# Side-chain recognition between a nanobody and a Variovorax monooxygenase

The target was the antibiotic biosynthesis monooxygenase from Variovorax.

Target sequence: MIAVLGHIEVDPRAAERLRQLGMVLECATRAEPGCRHYAIGFDAQVAGRAWLSELWDDDGALQAHFETPHMKEFRACLAALPGLAVDATRYRVEAGEVLVRRGHRT

Starting nanobody, numbered sequentially along the chain: QVQLVESGGGLVQAGGSLRLSCAASGFTVSSYKMYWYRQAPGKEREWVAAISVGDGKTEYADSVKGRFTISRDNAKNTVYLQMNSLKPEDTAVYYCYVPMYLEYWGQGTQVTVSA

Co-folded model of the target and the binder:
């Protein structure tokens, strides 16, 4: 499995635009083959800081994600945002164990 | 910072050979699918070749199959395009490309094939 952790930062003036772009990307990405988890969360204190949280079946699934039309559109929109910084790291993970699950049936 | 720097372009006669290099920094080339594209004057940028993550499976546009070979050297963090049996229609600026959360292009290297 492949985990991705990272962040996207933009000028605070662009935070709402980033949120809108992230919402579209999440929806499309969660439907991709081999996407186990995909979330763009927003920092509670720092406007314009979004956190990446992703889990993929393998390197092939992650690479296919980068080739999708919705990633192409996201890149184009993201590149136009002021103050842009992107930092993401890929981790090779063997397996996950559930530490806690409460109130969830699926 | 992700950077891609192409080199090895030049002027060559038809039937000749060139090897292009793409030196990468800020990421590991074997961790991403790497691409060569080209753009002739007044034309759209077109895909030429790709090398896959991990196993290094290669893919080619029909126009270059059997003449061009993409490879990589993981120790040098470099991708290559070996171009043999060059034709005047191969004249273009050649770009190294990697799509991630942003897309990264090199500056390009000019290949000119004279008749």
């Amino acid at each position: 499995m492949i985990a991705v952790l990272g962040h996207i930062e933009v000028d605070p003036r662009a935070a709402e635009r980033l949120r809108q772009l992230g919402m579209v990307l999440e929806c499309a990405t969660r439907a991709e083959p081999g996407c186990r988890h995909y979330a763009i969360g927003f920092d509670a204190q720092v406007a314009g800081r979004a956190w990446l949280s992703e889990l993929w079946d393998d390197d092939g699934a992650l690479q296919a994600h980068f080739e999708t039309p919705h990633m192409k559109e996201f890149r184009a929109c993201l590149a136009a945002l002021p103050g842009l910084a992107v930092d993401a790291t890929r981790y090779r993970v063997e397996a996950g164990e559930v530490l806690v699950r409460r109130g969830h049936r699926t | 910072q992700v950077q891609l720097v192409e080199s090895g372009g030049g002027l060559v006669q038809a039937g000749g050979s060139l090897r292009l290099s793409c030196a990468a920094s800020g990421f590991t080339v074997s961790s991403y699918k790497m691409y060569w594209y080209r753009q002739a004057p007044g034309k759209e940028r077109e895909w030429v070749a790709a090398i896959s993550v991990g196993d290094g499976k290669t893919e080619y546009a029909d126009s270059v199959k059997g003449r061009f070979t993409i490879s990589r050297d993981n120790a040098k963090n470099t991708v290559y395009l070996q171009m043999n049996s060059l034709k005047p229609e191969d004249t273009a600026v050649y770009y190294c490309y990697v799509p991630m959360y942003l897309e990264y292009w090199g500056q390009g290297t000019q290949v000119t094939v004279s008749a």

All structures and effects here come from computational prediction and scoring, and none was confirmed by experiment.

## CDR3 against the target's helices and strands

The first candidate, with M100R in the binder's CDR3, was inferior by the score to its parent, the starting design. M100 had hydrogen-bonded to target R75 through its backbone, and with arginine the complex could no longer be placed reliably. A backbone bond does not require methionine, so the known contact offered little explanation for the decline.

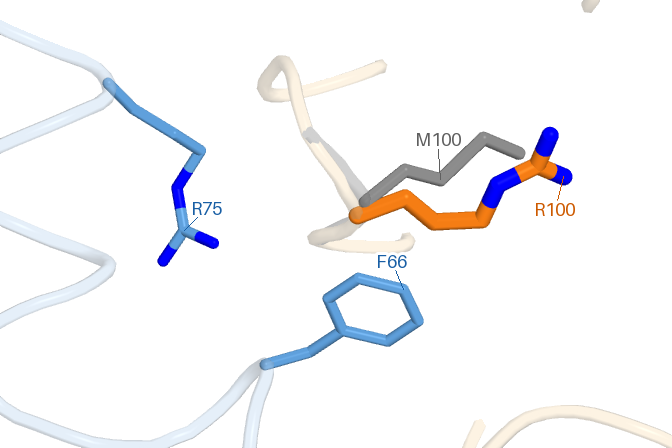
The binder's M100R swap beside target F66 and R75, with the old side chain in gray, the new one in orange and target residues in blue. Each close-up shows one of several predicted models, with close polar atoms joined by dashes; only those that persist from model to model count as bonds in the text.

P99W, one position earlier in the loop, was predicted to weaken binding. The proline had only grazed target F66 and R75, and the tryptophan candidate gave no dependable arrangement of the two chains. Proline restricts the backbone, so it may have helped shape CDR3 in a way that a bulky indole could not.

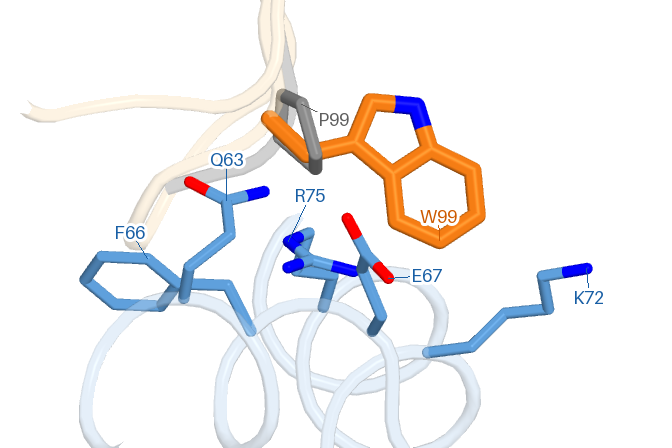
The binder's P99W swap with target Q63, F66, E67, K72 and R75.

Y101D was far inferior by the score. In the parent, this CDR3 tyrosine lay against target V4, L52, E54, F66 and A88 and formed a hydrogen bond with E54. With aspartate, the binding geometry became uncertain. A carboxylate is costly to strip of water, and it was probably a poor match for a largely nonpolar site that already held an acidic residue.

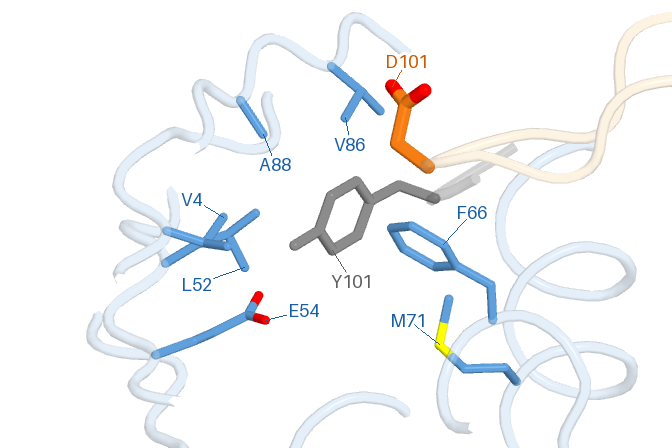
The binder's Y101D swap with target V4, L52, E54, F66, M71, V86 and A88.

Y101S left predicted binding about unchanged. Serine gave up the tyrosine's contacts and made a backbone hydrogen bond to target R75. Elsewhere, binder Y32 came to rest against target R90, while binder K33 lost its salt bridge to target E67. The gains may have offset the losses, and the ring was evidently dispensable in this parent.

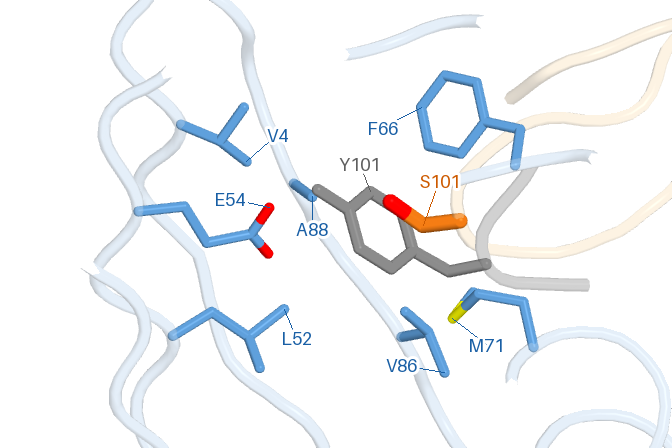
The binder's Y101S swap with target V4, L52, E54, F66, M71, V86 and A88.

With Y101V, the candidate was roughly level with the parent by the score. Valine kept only F66 among the tyrosine's partners on the target and, like serine, bonded to R75 through its backbone. Two small neutral residues had now been tolerated, suggesting that aspartate's difficulty lay in its charge more than its size. The starting design remained the parent.

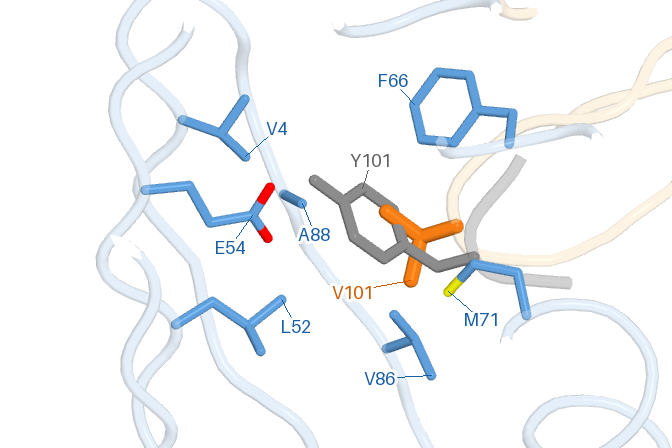
The binder's Y101V swap with target V4, L52, E54, F66, M71, V86 and A88.

## CDR1 and the helix bearing Q63 and E67

The CDR1 swap Y35P made no appreciable difference to predicted binding and was not carried forward. The tyrosine's hydrogen bond to target E67 disappeared, and proline found no lasting partner. Binder M100, however, gained a contact with target F66, which may have made up for the missing bond.

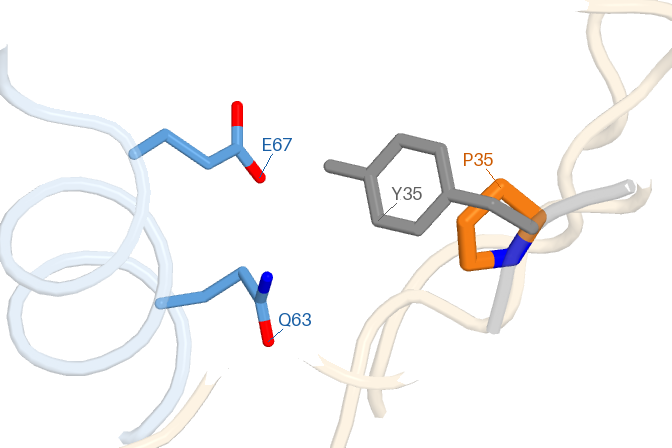
The binder's Y35P swap with target Q63 and E67.

K33N, also in CDR1, was predicted to strengthen binding, and this candidate became the parent. Asparagine preserved the lysine's backbone hydrogen bond and close contact with target Q63, but replaced the salt bridge to target E67 with a hydrogen bond. Binder Y35 and P99 both settled against E67, and binder Y101 gained a backbone bond to target R75. The shorter, neutral side chain plausibly let its neighbours approach the helix more closely. A salt bridge, which pays a price in desolvation, need not be the most favorable way to engage a glutamate.

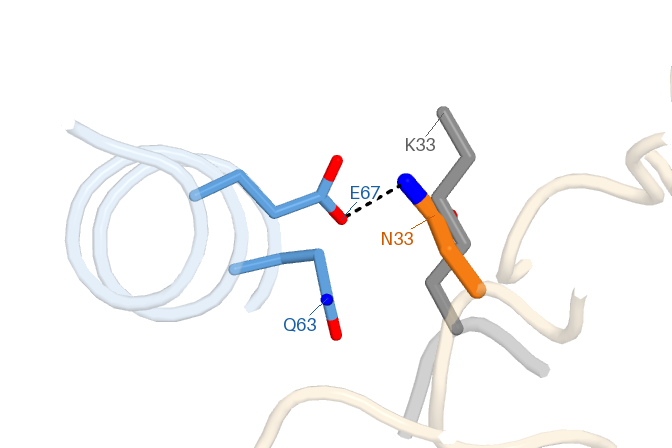
The binder's K33N swap with target Q63 and E67.

## CDR3 around F66 and R75

M100R, made this time in the presence of N33, was superior by the score and was carried forward. Position 100 still made just its backbone hydrogen bond to target R75. The change appeared next door, where binder Y101 left target V4 and A88, lost its hydrogen bond to E54, and met I8, M71 and F74. Arginine therefore seemed to act indirectly, by seating the tyrosine among different nonpolar residues. Since the same swap had been unfavorable in the starting design, its effect depended on position 33. One possibility is that the binder accommodated a new positive charge more easily once the lysine was gone.

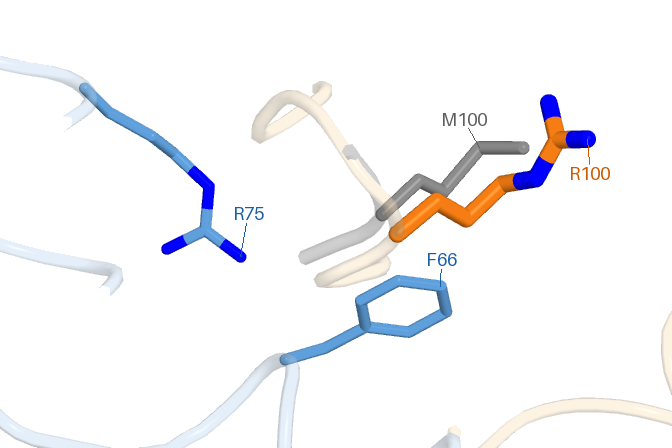
The binder's M100R swap, in the N33 background, with target F66 and R75.

P99L proved inferior to the new parent by the score. Leucine retained the proline's backbone hydrogen bond to target Q63 and its contact with E67, and also reached F66 and R75. Binder Y101 returned to target E54 with a hydrogen bond, and binder S31 added one to target R90. However, Y101 lost target I8 and F74, and binder Y35 no longer leaned on E67. Extra contact at position 99 apparently did not repay the disturbance to its neighbours, consistent with a role for proline in shaping the loop.

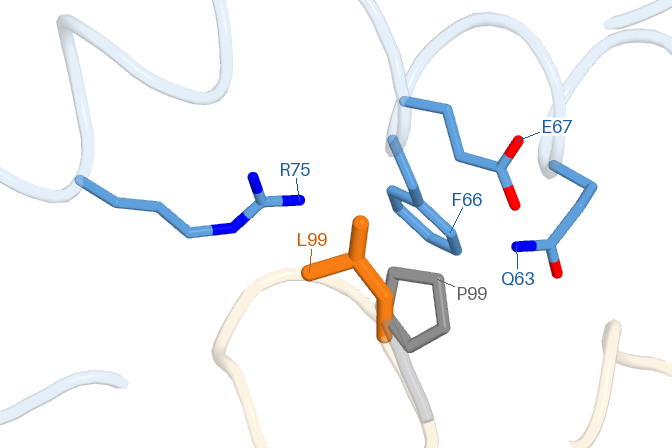
The binder's P99L swap with target Q63, F66, E67 and R75.

Y101R was predicted to weaken binding greatly. The parent's tyrosine sat among target I8, L52, F66, M71, F74 and V86, with its backbone bonded to R75, whereas the arginine candidate had no well-defined position on the target. Charges of both signs had now fared badly here, though in different parents. The likely reason was the cost of burying an ion among hydrophobic side chains.

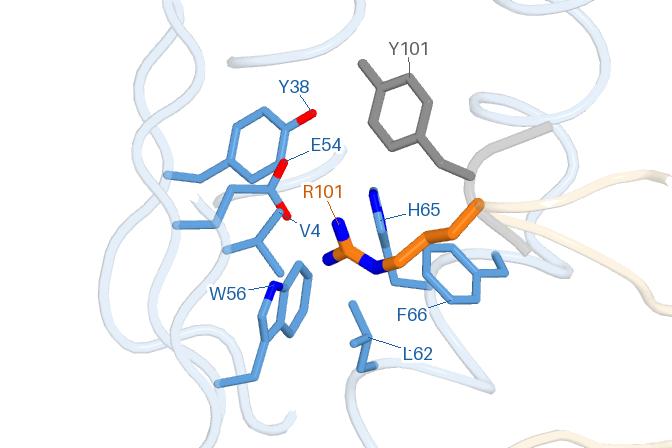
The binder's Y101R swap, laid onto the parent's pose, with target V4, Y38, E54, W56, L62, H65 and F66.

By the score, P99D was far inferior to the parent. Aspartate kept the backbone bond to target Q63, touched F66 and formed a salt bridge with R75, while binder V53 gained target D59. Against this, position 99 lost its contact with E67, as did binder Y35. Binder R100 lost its backbone bond to R75, and binder Y101 drew away from target I8. The new ion pair may have come at the expense of the loop's fit, and a carboxylate near E67 may have added repulsion. Proline stayed in place.

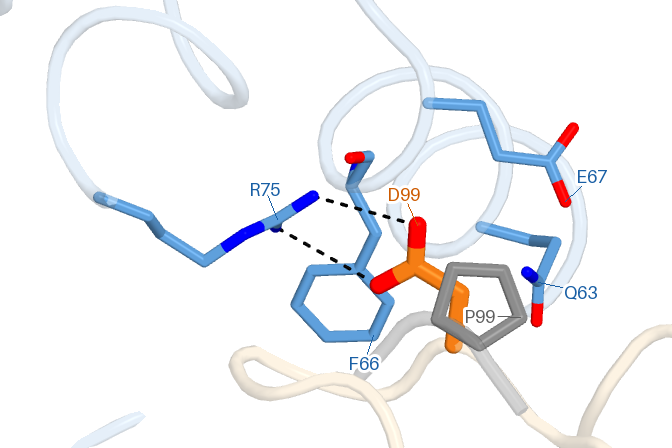
The binder's P99D swap with target Q63, F66, E67 and R75.

## Ring contacts along the target's helices

A large loss of predicted binding followed Y32W in CDR1. The parent's tyrosine rested on target F66, and with tryptophan the model could not settle on a trustworthy complex. The swap kept an aromatic side chain, so aromatic character alone was insufficient. The larger indole may not have fitted the space.

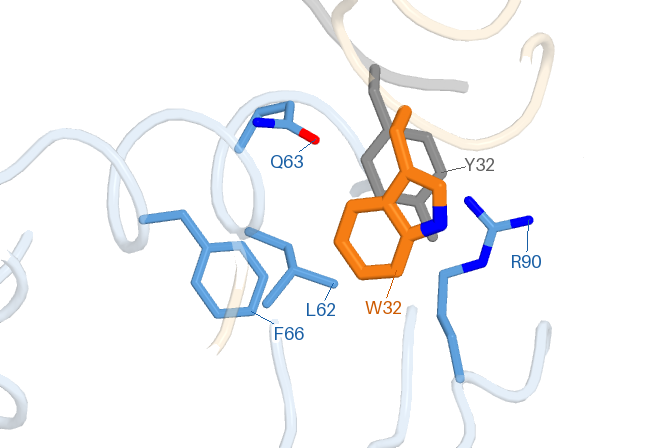
The binder's Y32W swap with target L62, Q63, F66 and R90.

Y32L was likewise far inferior by the score, and its placement on the target was also unreliable. Leucine offered a nonpolar surface to target F66, but no flat ring or hydroxyl. With both a larger and a smaller hydrophobe disfavored, the site seemed to depend on tyrosine's particular shape or polarity, although these candidates could not distinguish the two.

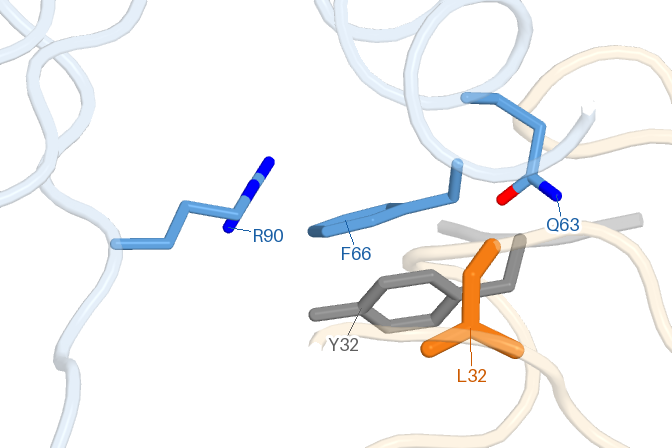
The binder's Y32L swap with target Q63, F66 and R90.

In CDR3, L102F was predicted to strengthen binding and supplied the next parent. Although L102 had lain against target L78, L84 and V86 in the starting design, by this stage it only brushed R75 and V86. Phenylalanine made solid contact with R75, L78 and V86. Binder V53 also gained target D59, while binder Y101 lost target I8. The broader ring probably filled space that leucine had left open, covering the nonpolar patch and lying along the arginine side chain.

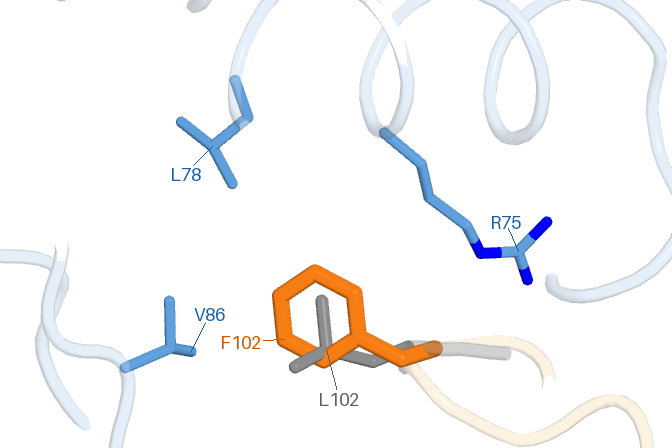
The binder's L102F swap with target R75, L78 and V86.

Y35F, back in CDR1, gave a candidate inferior by the score. The ring still lay against target E67, but removing the hydroxyl removed the hydrogen bond, and nothing was gained in exchange. This suggested that the bond was useful in this parent. The earlier proline swap had lost it with little effect, but in a different background and with a possibly compensating contact.

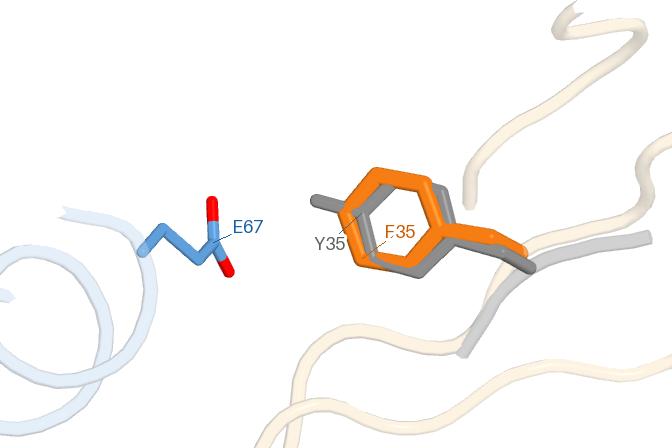
The binder's Y35F swap with target E67.

F102H was predicted to weaken binding sharply. The phenylalanine had covered target R75, L78 and V86, while histidine left the arrangement of the complex in doubt. Its smaller, polar ring was probably ill suited to L78 and V86, where both leucine and phenylalanine could present a nonpolar surface. F102 was retained.

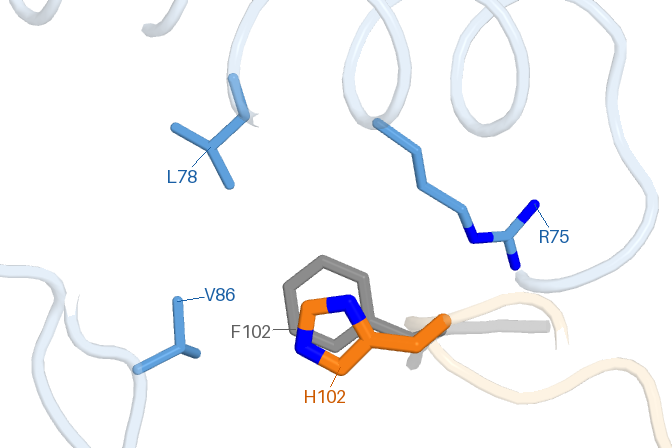
The binder's F102H swap, laid onto the parent's pose, with target R75, L78 and V86.

## The interface as a whole

The best design combined K33N, M100R and L102F. It was far superior to the starting nanobody by the score, and its interface was predicted with confidence.

Final nanobody: QVQLVESGGGLVQAGGSLRLSCAASGFTVSSYNMYWYRQAPGKEREWVAAISVGDGKTEYADSVKGRFTISRDNAKNTVYLQMNSLKPEDTAVYYCYVPRYFEYWGQGTQVTVSA

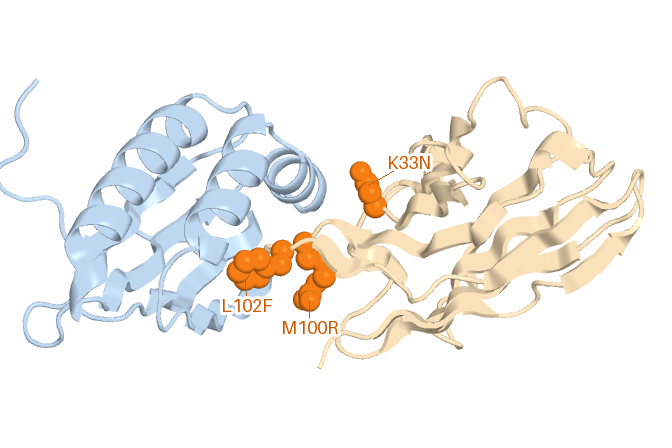
The whole final complex, with the target in pale blue, the binder in pale orange and the side chains that differ from the start as orange spheres.

On the target helix bearing Q63, F66 and E67, the predictions favored neutral, closely fitting partners. Binder position 32 preferred tyrosine against F66, position 33 preferred asparagine to lysine for engaging Q63 and E67, and position 35 benefited from a tyrosine hydroxyl directed at E67 in the final background. Binder S31 at target R90, V53 at D59 and Q63, and E103 at R75 completed the interface but were never varied.

In CDR3, the predictions favored proline at 99 and, once N33 was present, arginine at 100, with the backbones of residues 100 and 101 bonded to target R75. Position 101 called for an uncharged side chain. Tyrosine occupied the site formed by target L52, F66, M71 and V86, although serine and valine had served about as well in the starting design. Position 102 did best with a large nonpolar ring against target R75, L78 and V86.

The changes to avoid, according to the predictions, were a charge of either sign at 101, histidine at 102, tryptophan or leucine at 32, and replacement of P99, even by a residue that added contacts or a salt bridge of its own.